# Side-chain swaps in a nanobody against a Sphingomonas DUF736 protein

The target is a DUF736 family protein from Sphingomonas, or possibly one domain of it.

Target sequence: MTTIGTFTQTDEDEFVGELQCFTFHRENLRIVSATDRTSDKSPTHLMMYGDSEVAQGWLNHTQDDRPYIGFRIDDPGFVAPIYPGLYARGDGHSFDLNWTRPKKRRED

Starting nanobody: DVQLVESGGGLVQPGGSLRLSCAASESISSRRFMAWYRQGPGEQRELVAVINDLAGPYYADSVKGRFTISRDNAKNMVYLLMSNLRPEDTAVYYCNRRRNDPWGQGTQVTVSS

In silico complex, binder last:
């Protein structure tokens, strides 16, 4: 599991932060609540870089009923989309965007 | 037309305590993120504490260890318990969910001997 971004929640509908990993760094990202949802499958959150929507997010819960926002991020420079999750860091203010390389499902 | 109303301020001696309350004027369906702010004379409004369903509570460094934010869902209330108050805590205190929502009148806290 790799932390590839950090965010601070600034109000009910907004997080501000950055993506940072070995191959890229992008500052001034915003995560905002989606306003015009038409179904339960619609994103609950959008990640914005300026006026560009760069990722979609869905509020979800772990087995322990702890909330997180699962993101799909895609870019022409990526081999495939990535699916990091935004989780509280435990300091009451900060959130980590964590990514894990997908594994082949275990076959039984 | 739901408004957030601050109350519980007053004059208190240094080292004293107060509990501020943040109430909806009517019942509201969501209190997932609530923040307390304060504004001293001639100063900009600053974030003091946050209560948040997505994370544990947050406190500004200037109040950490002295202030406690909590909520009572049955009463639709968010509280700020302020302990060991200092003259520097003198300000009008506000609660809000979103920075762009209208601000209430606030509640004055004055810490003076």
């Amino acid at each position: 599991m790799t932390t590839i971004g950090t965010f601070t929640q600034t109000d009910e509908d907004e997080f501000v932060g950055e993506l940072q990993c070995f191959t890229f760094h992008r500052e001034n990202l915003r995560i905002v609540s989606a306003t015009d949802r038409t179904s339960d499958k619609s994103p609950t959150h959008l990640m914005m870089y300026g006026d560009s929507e760069v990722a979609q997010g869905w509020l979800n819960h772990t087995q322990d009923d702890r909330p997180y926002i699962g993101f799909r991020i895609d870019d022409p420079g990526f081999v495939a989309p990535i699916y990091p999750g935004l989780y509280a860091r435990g300091d009451g203010h900060s959130f980590d965007l964590n990514w894990t390389r997908p594994k082949k499902r275990r076959e039984d | 037309d739901v408004q957030l109303v601050e109350s519980g301020g007053g004059l208190v001696q240094p080292g004293g305590s107060l509990r501020l309350s943040c109430a909806a004027s009517e019942s509201i369906s969501s209190r997932r993120f609530m923040a307390w702010y304060r504004q001293g004379p001639g100063e900009q409004r600053e974030l003091v504490a946050v209560i948040n369903d997505l994370a544990g509570p947050y406190y500004a460094d200037s109040v950490k260890g002295r202030f406690t934010i909590s909520r009572d869902n049955a009463k639709n209330m968010v509280y700020l318990l302020m302990s060991n108050l200092r003259p520097e805590d003198t300000a009008v205190y506000y609660c809000n969910r979103r920075r762009n929502d209208p601000w209430g009148q606030g509640t004055q806290v004055t810490v003076s001997s």

The target's site includes an acidic strand and turn from Q9 to E14, a hydrophobic patch around F15, P67 and F95, and a loop carrying D91, G92 and H93. Numbering is sequential along each chain, not by an antibody scheme.

All structures and binding changes here are computed rather than measured. Each step makes one swap in the parent, the nanobody's best version so far.

## F to L at position 33

Q: Would you expect F to L at position 33 to loosen the binder's hold?

A: Yes, the predicted hold loosens greatly. The parent's F33, in CDR1, rests against target Q9, D11 and E12, while the variant has no reliable placement. Leucine is also hydrophobic, but may lack the broad, flat face this stretch needs.

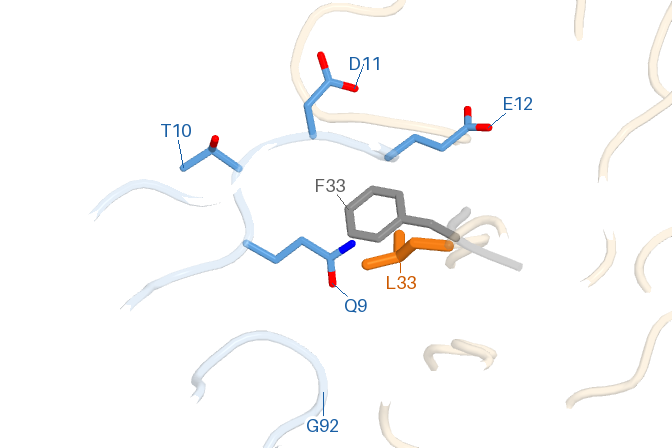
F to L at position 33 near target Q9 to E12, with the old side chain gray, the new one orange and target residues blue. The close-ups each come from a single predicted structure, whose polar contacts are dashed; the text counts only contacts that most of the models share.

## G to D at position 56

Q: If G to D at position 56 were made, would the binder lose grip?

A: No, its computed grip stays about the same. In CDR2, glycine grazes target G92, whereas aspartate lies against H93, and the pose shifts. Binder L47 and V50 reach target T10, and binder Y58 reaches T8. Binder N52 loses its hydrogen bond to Q9, and binder L54 leaves P67 and F95. The changes seem to cancel, and glycine stays.

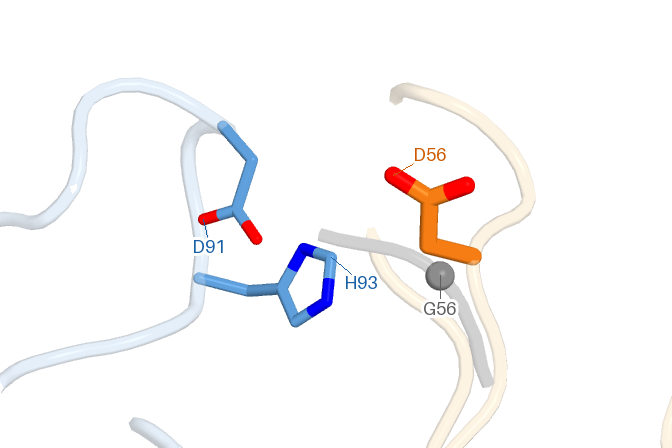
G to D at position 56 near target D91 and H93, with the old binder laid onto the new pose.

## Y to L at position 58

Q: Should Y to L at position 58 be considered a gain-of-binding swap?

A: No, it is predicted to lose binding. The parent's Y58, in CDR2, lies against target G92 and H93, and with leucine the model finds no convincing pose. A branched chain probably covers this loop less well than a ring.

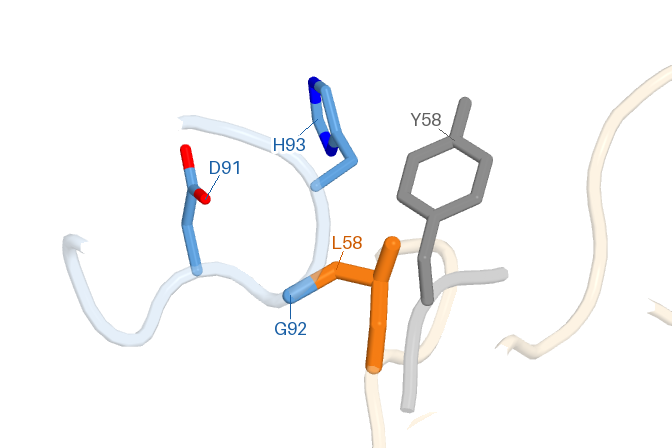
Y to L at position 58 near target D91, G92 and H93.

## A to L at position 55

Q: How does A to L at position 55 alter recognition of the target?

A: Modelled recognition worsens sharply. The binder's small A55, in CDR2, nestles against target G92 and F95, and the leucine variant cannot be placed with confidence. There may be little room beyond a methyl group.

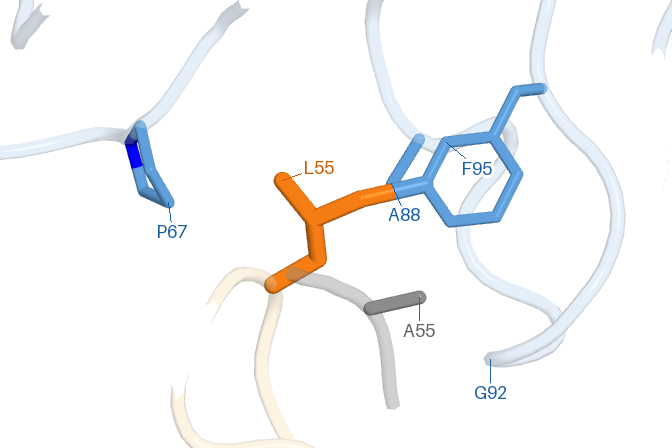
A to L at position 55 near target P67, A88, G92 and F95.

## S to D at position 30

Q: Would you expect S to D at position 30 to loosen the hold?

A: No, the predicted hold is essentially unchanged. Neither side chain at this CDR1 position touches the target consistently, which may be why the added charge matters little. The parent keeps serine.

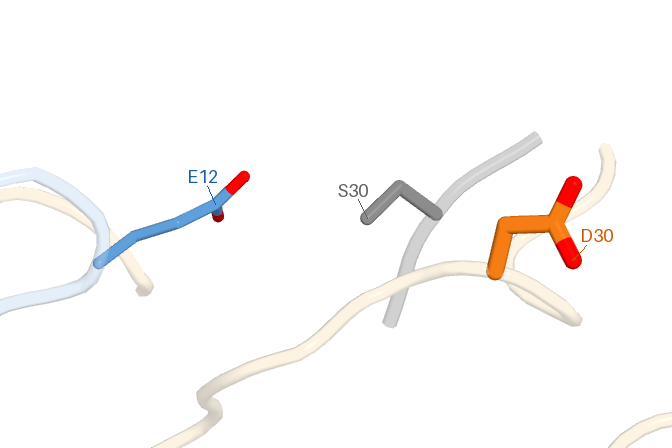
S to D at position 30, shown with target E12.

## F to G at position 33

Q: If F to G at position 33 were made, would the binder lose grip?

A: Yes, its computed grip is far looser. Glycine removes the ring that meets target Q9, D11 and E12, and no dependable pose remains. Lost packing and a floppier backbone could both contribute.

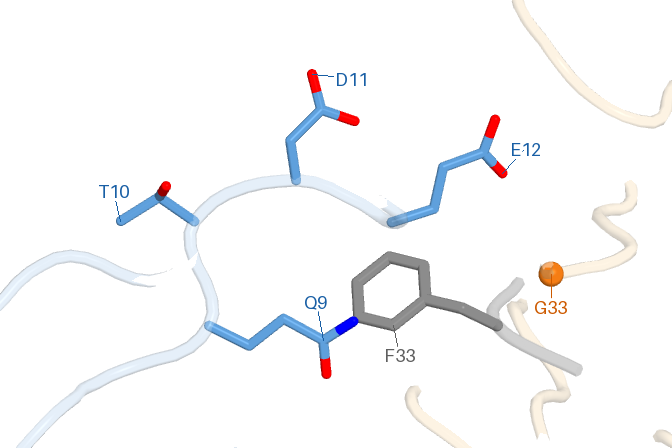
F to G at position 33 near target Q9 to E12.

## R to M at position 32

Q: Should R to M at position 32 count as a gain of binding?

A: No, the predicted loss is large. The parent's R32, in CDR1, has no stable target contact, yet methionine leaves the pose uncertain. The contacts do not explain this, though positive charge may help near the target's acidic turn.

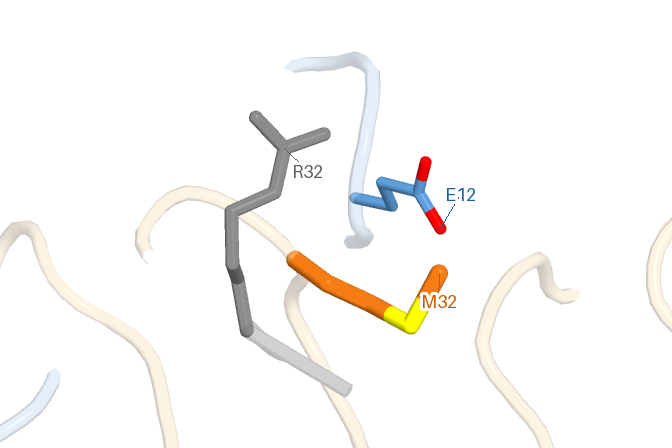
R to M at position 32, shown with target E12.

## F to E at position 33

Q: How does F to E at position 33 alter recognition?

A: Modelled recognition becomes much worse. The ring's packing against target Q9, D11 and E12 gives way to an unresolved pose. Glutamate lacks an aromatic face, and its charge probably repels D11 and E12 as well.

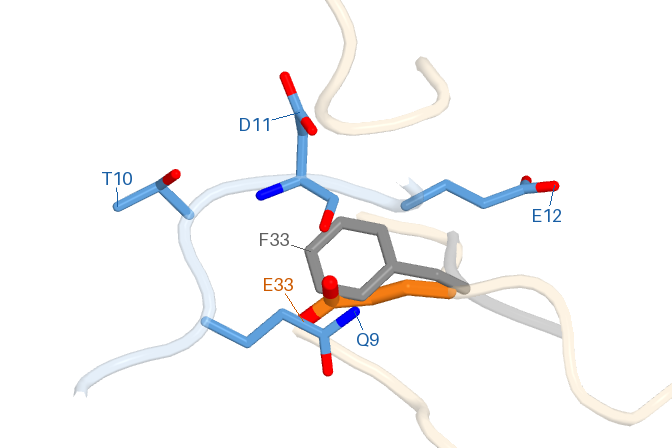
F to E at position 33 near target Q9 to E12, with the variant laid onto the earlier design's pose.

## R to I at position 31

Q: Would you expect R to I at position 31 to loosen the hold?

A: No, it tightens the predicted hold. Arginine at this CDR1 position has no lasting target contact, and isoleucine only brushes target E12. However, the neighbouring binder R32 gains a hydrogen bond from its backbone to E12, so the benefit may come from how the loop sits. This variant becomes the parent.

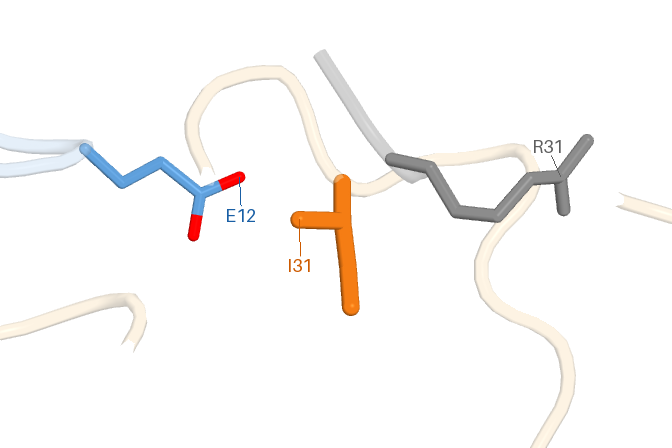
R to I at position 31, shown with target E12.

## Y to H at position 58

Q: If Y to H at position 58 were made, would the binder lose grip?

A: Yes, its computed grip loosens. Histidine keeps tyrosine's contacts with target G92 and H93 and even adds a hydrogen bond to H93. The contacts alone do not account for the loss, but a smaller, more polar ring may pack less well.

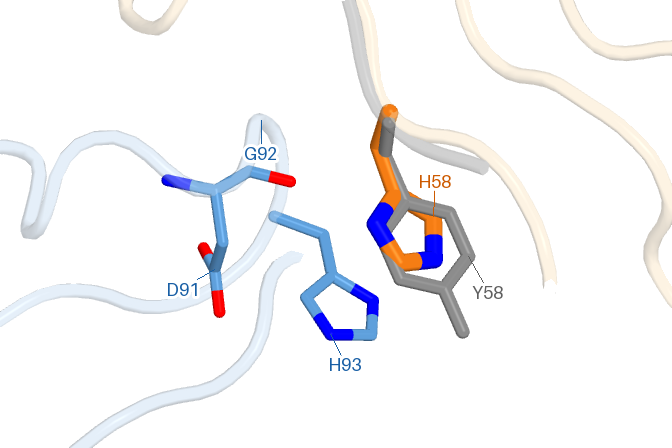
Y to H at position 58 near target D91, G92 and H93.

## G to S at position 56

Q: Should G to S at position 56 be considered a gain-of-binding swap?

A: No, predicted binding is about neutral. Serine, like glycine, only skims target G92, so its hydroxyl appears to add little. The parent is unchanged.

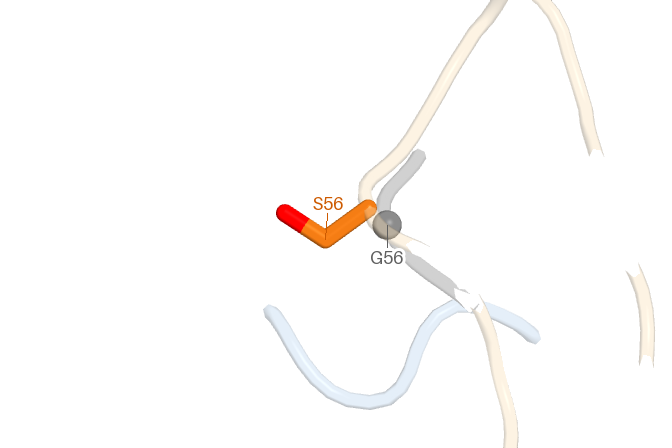
G to S at position 56, with no target residue close enough to be drawn.

## Y to K at position 58

Q: How does Y to K at position 58 alter recognition?

A: Modelled recognition deteriorates severely. Tyrosine covers target G92 and H93, while the lysine variant finds no trustworthy pose. A flexible, charged chain seems a poor substitute for the ring, even with the target's acidic D91 nearby.

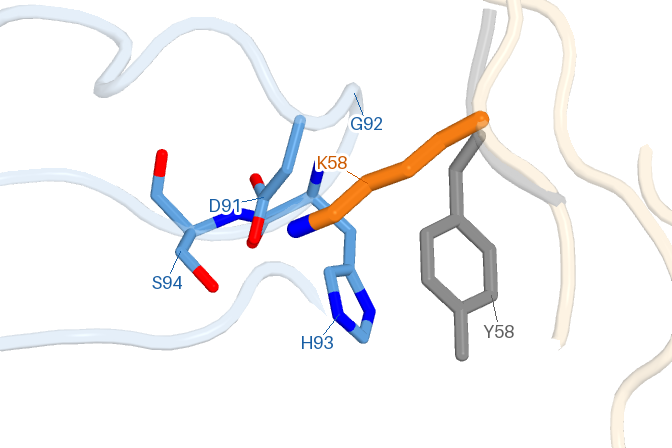
Y to K at position 58 near target D91 to S94, with the variant laid onto the earlier design's pose.

## F to W at position 33

Q: Would you expect F to W at position 33 to loosen the hold?

A: No, the predicted hold tightens. In the current parent, phenylalanine lies along target Q9, T10, D11 and E12, and tryptophan meets the same residues. Its larger ring system probably covers them more fully, consistent with the losses from non-aromatic replacements. The new parent carries I31 and W33.

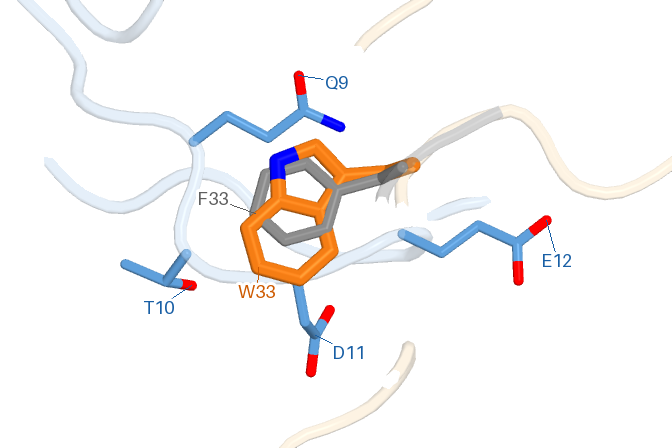
F to W at position 33 near target Q9 to E12.

## N to L at position 52

Q: If N to L at position 52 were made, would the binder lose grip?

A: Yes, its computed grip loosens drastically. The parent's N52, in CDR2, hydrogen bonds to target Q9, and with leucine the binder has no clear placement. Leucine is similar in size but cannot form that bond, suggesting that polarity matters here.

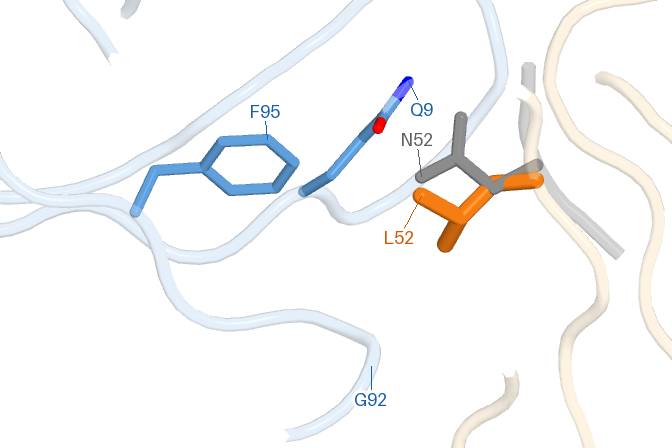
N to L at position 52 near target Q9, G92 and F95.

## N to Q at position 52

Q: Should N to Q at position 52 count as a gain of binding?

A: Yes, it is predicted to gain binding. The longer amide trades the hydrogen bond with target Q9 for one with the backbone of target G92, while binder A55 loses its G92 contact. Binder R32 now leans on target E12, forming a salt bridge and a hydrogen bond to its backbone. Either the new anchor or the closer R32 could supply the benefit. Q52 joins I31 and W33 in the parent.

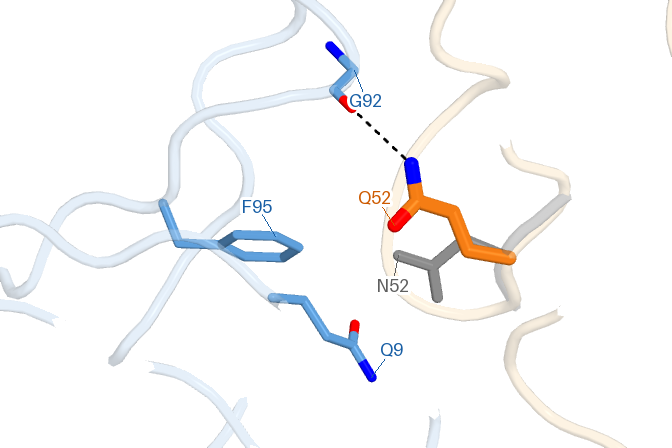
N to Q at position 52 near target Q9, G92 and F95.

## Y to F at position 58

Q: How does Y to F at position 58 alter recognition?

A: Modelled recognition is much the same. Both rings sit against target G92 and H93, so the hydroxyl seems dispensable. Given the losses with leucine, histidine and lysine, the six-membered aromatic ring is probably what counts. Tyrosine stays.

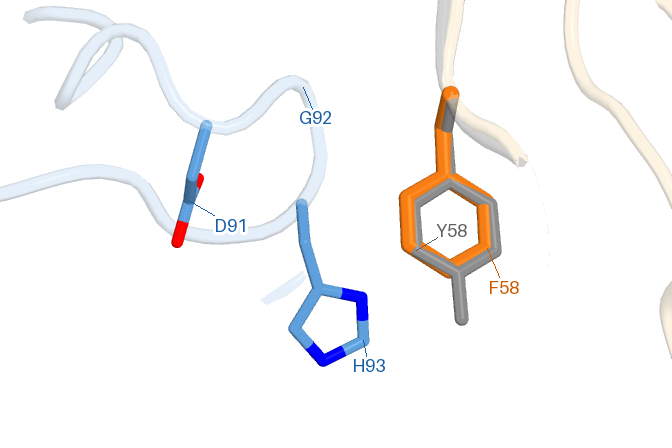
Y to F at position 58 near target D91, G92 and H93.

## G to N at position 56

Q: Would you expect G to N at position 56 to loosen the hold?

A: No, the predicted hold hardly changes. Glycine grazes target G92, and asparagine adds only a faint touch on target G90. This position seems to lie at a tolerant edge of the interface, and the parent keeps glycine.

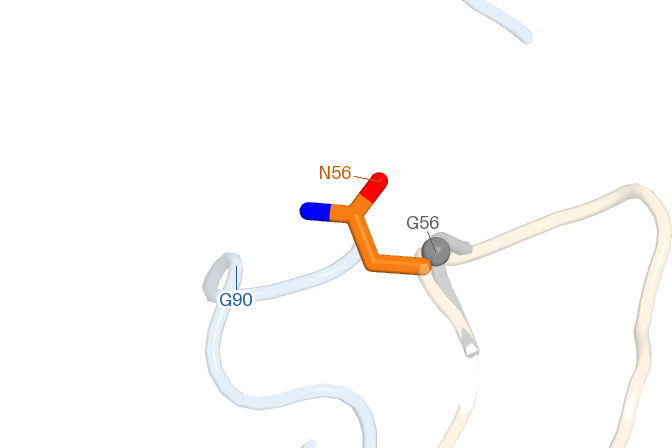
G to N at position 56, shown with target G90.

## R to S at position 98

Q: If R to S at position 98 were made, would the binder lose grip?

A: Yes, its computed grip loosens. The parent's R98, in CDR3, presses against target E12 and forms salt bridges with E12 and D13. Serine merely brushes target D11, lacking the reach and charge that this acidic turn appears to reward.

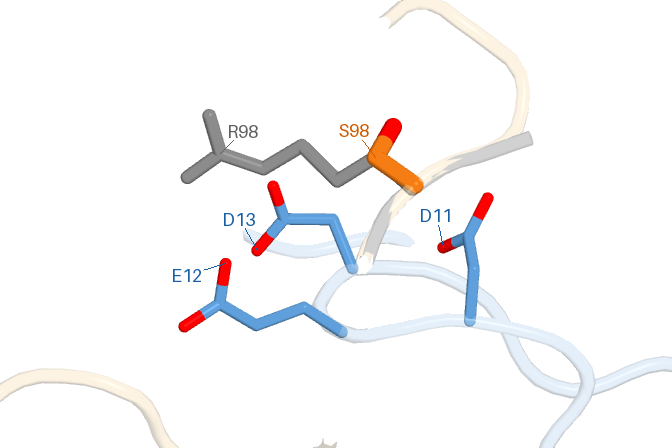
R to S at position 98 near target D11, E12 and D13.

## L to T at position 54

Q: Should L to T at position 54 be considered a gain-of-binding swap?

A: No, it brings a large predicted loss. The parent's L54, in CDR2, sits against target F15, P67 and F95. Threonine keeps only F95 and adds a hydrogen bond to target Q9, while binder A55 loses its own F95 contact. The new bond apparently cannot replace the hydrophobic packing.

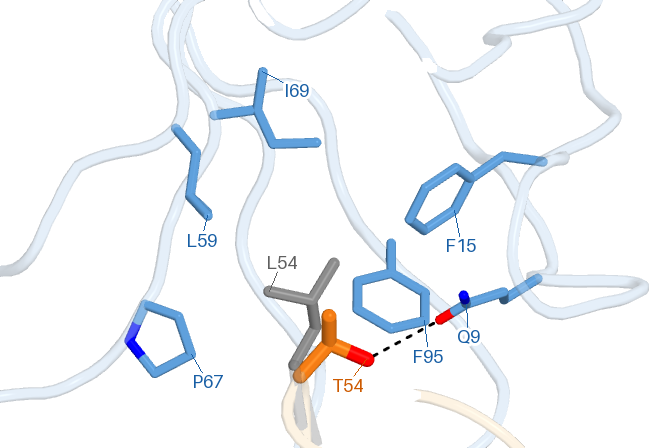
L to T at position 54 near target Q9, F15, P67 and F95.

## The resulting design

The best design carries R to I at position 31, F to W at position 33 and N to Q at position 52. Its predicted binding is far better than the starting nanobody's, and its modelled interface is confident.

Final sequence: DVQLVESGGGLVQPGGSLRLSCAASESISSIRWMAWYRQGPGEQRELVAVIQDLAGPYYADSVKGRFTISRDNAKNMVYLLMSNLRPEDTAVYYCNRRRNDPWGQGTQVTVSS

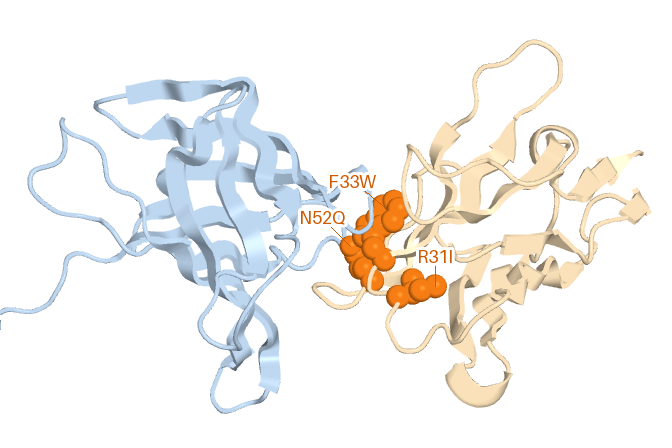
The whole final complex, with the target pale blue, the binder pale orange and side chains that differ from the start as orange spheres.

## What this target wants

Against the target's Q9 to E12 stretch, the predictions favor a broad aromatic at binder position 33, with tryptophan the best of those tried. They also favor arginines around the acidic turn. Binder R32 and R98 pair with target E12 and D13, while R97 pairs with E12 and R99 with E14, though those last two arginines are untested. Isoleucine at 31 is preferred to arginine, perhaps because it helps seat R32.

In CDR2, the predictions favor an amide at 52, especially glutamine reaching the backbone of target G92. They favor leucine at 54 on the F15, P67 and F95 patch, a small alanine at 55, and tyrosine or phenylalanine at 58 against G92 and H93. Positions 30 and 56 tolerate the polar swaps tried, without benefit.

They argue against removing the ring at 33 or 58, dropping the arginine at 32 or 98, putting leucine at 52, or adding bulk at 55. An extra hydrogen bond is no reason to give up leucine at 54 or the six-membered ring at 58.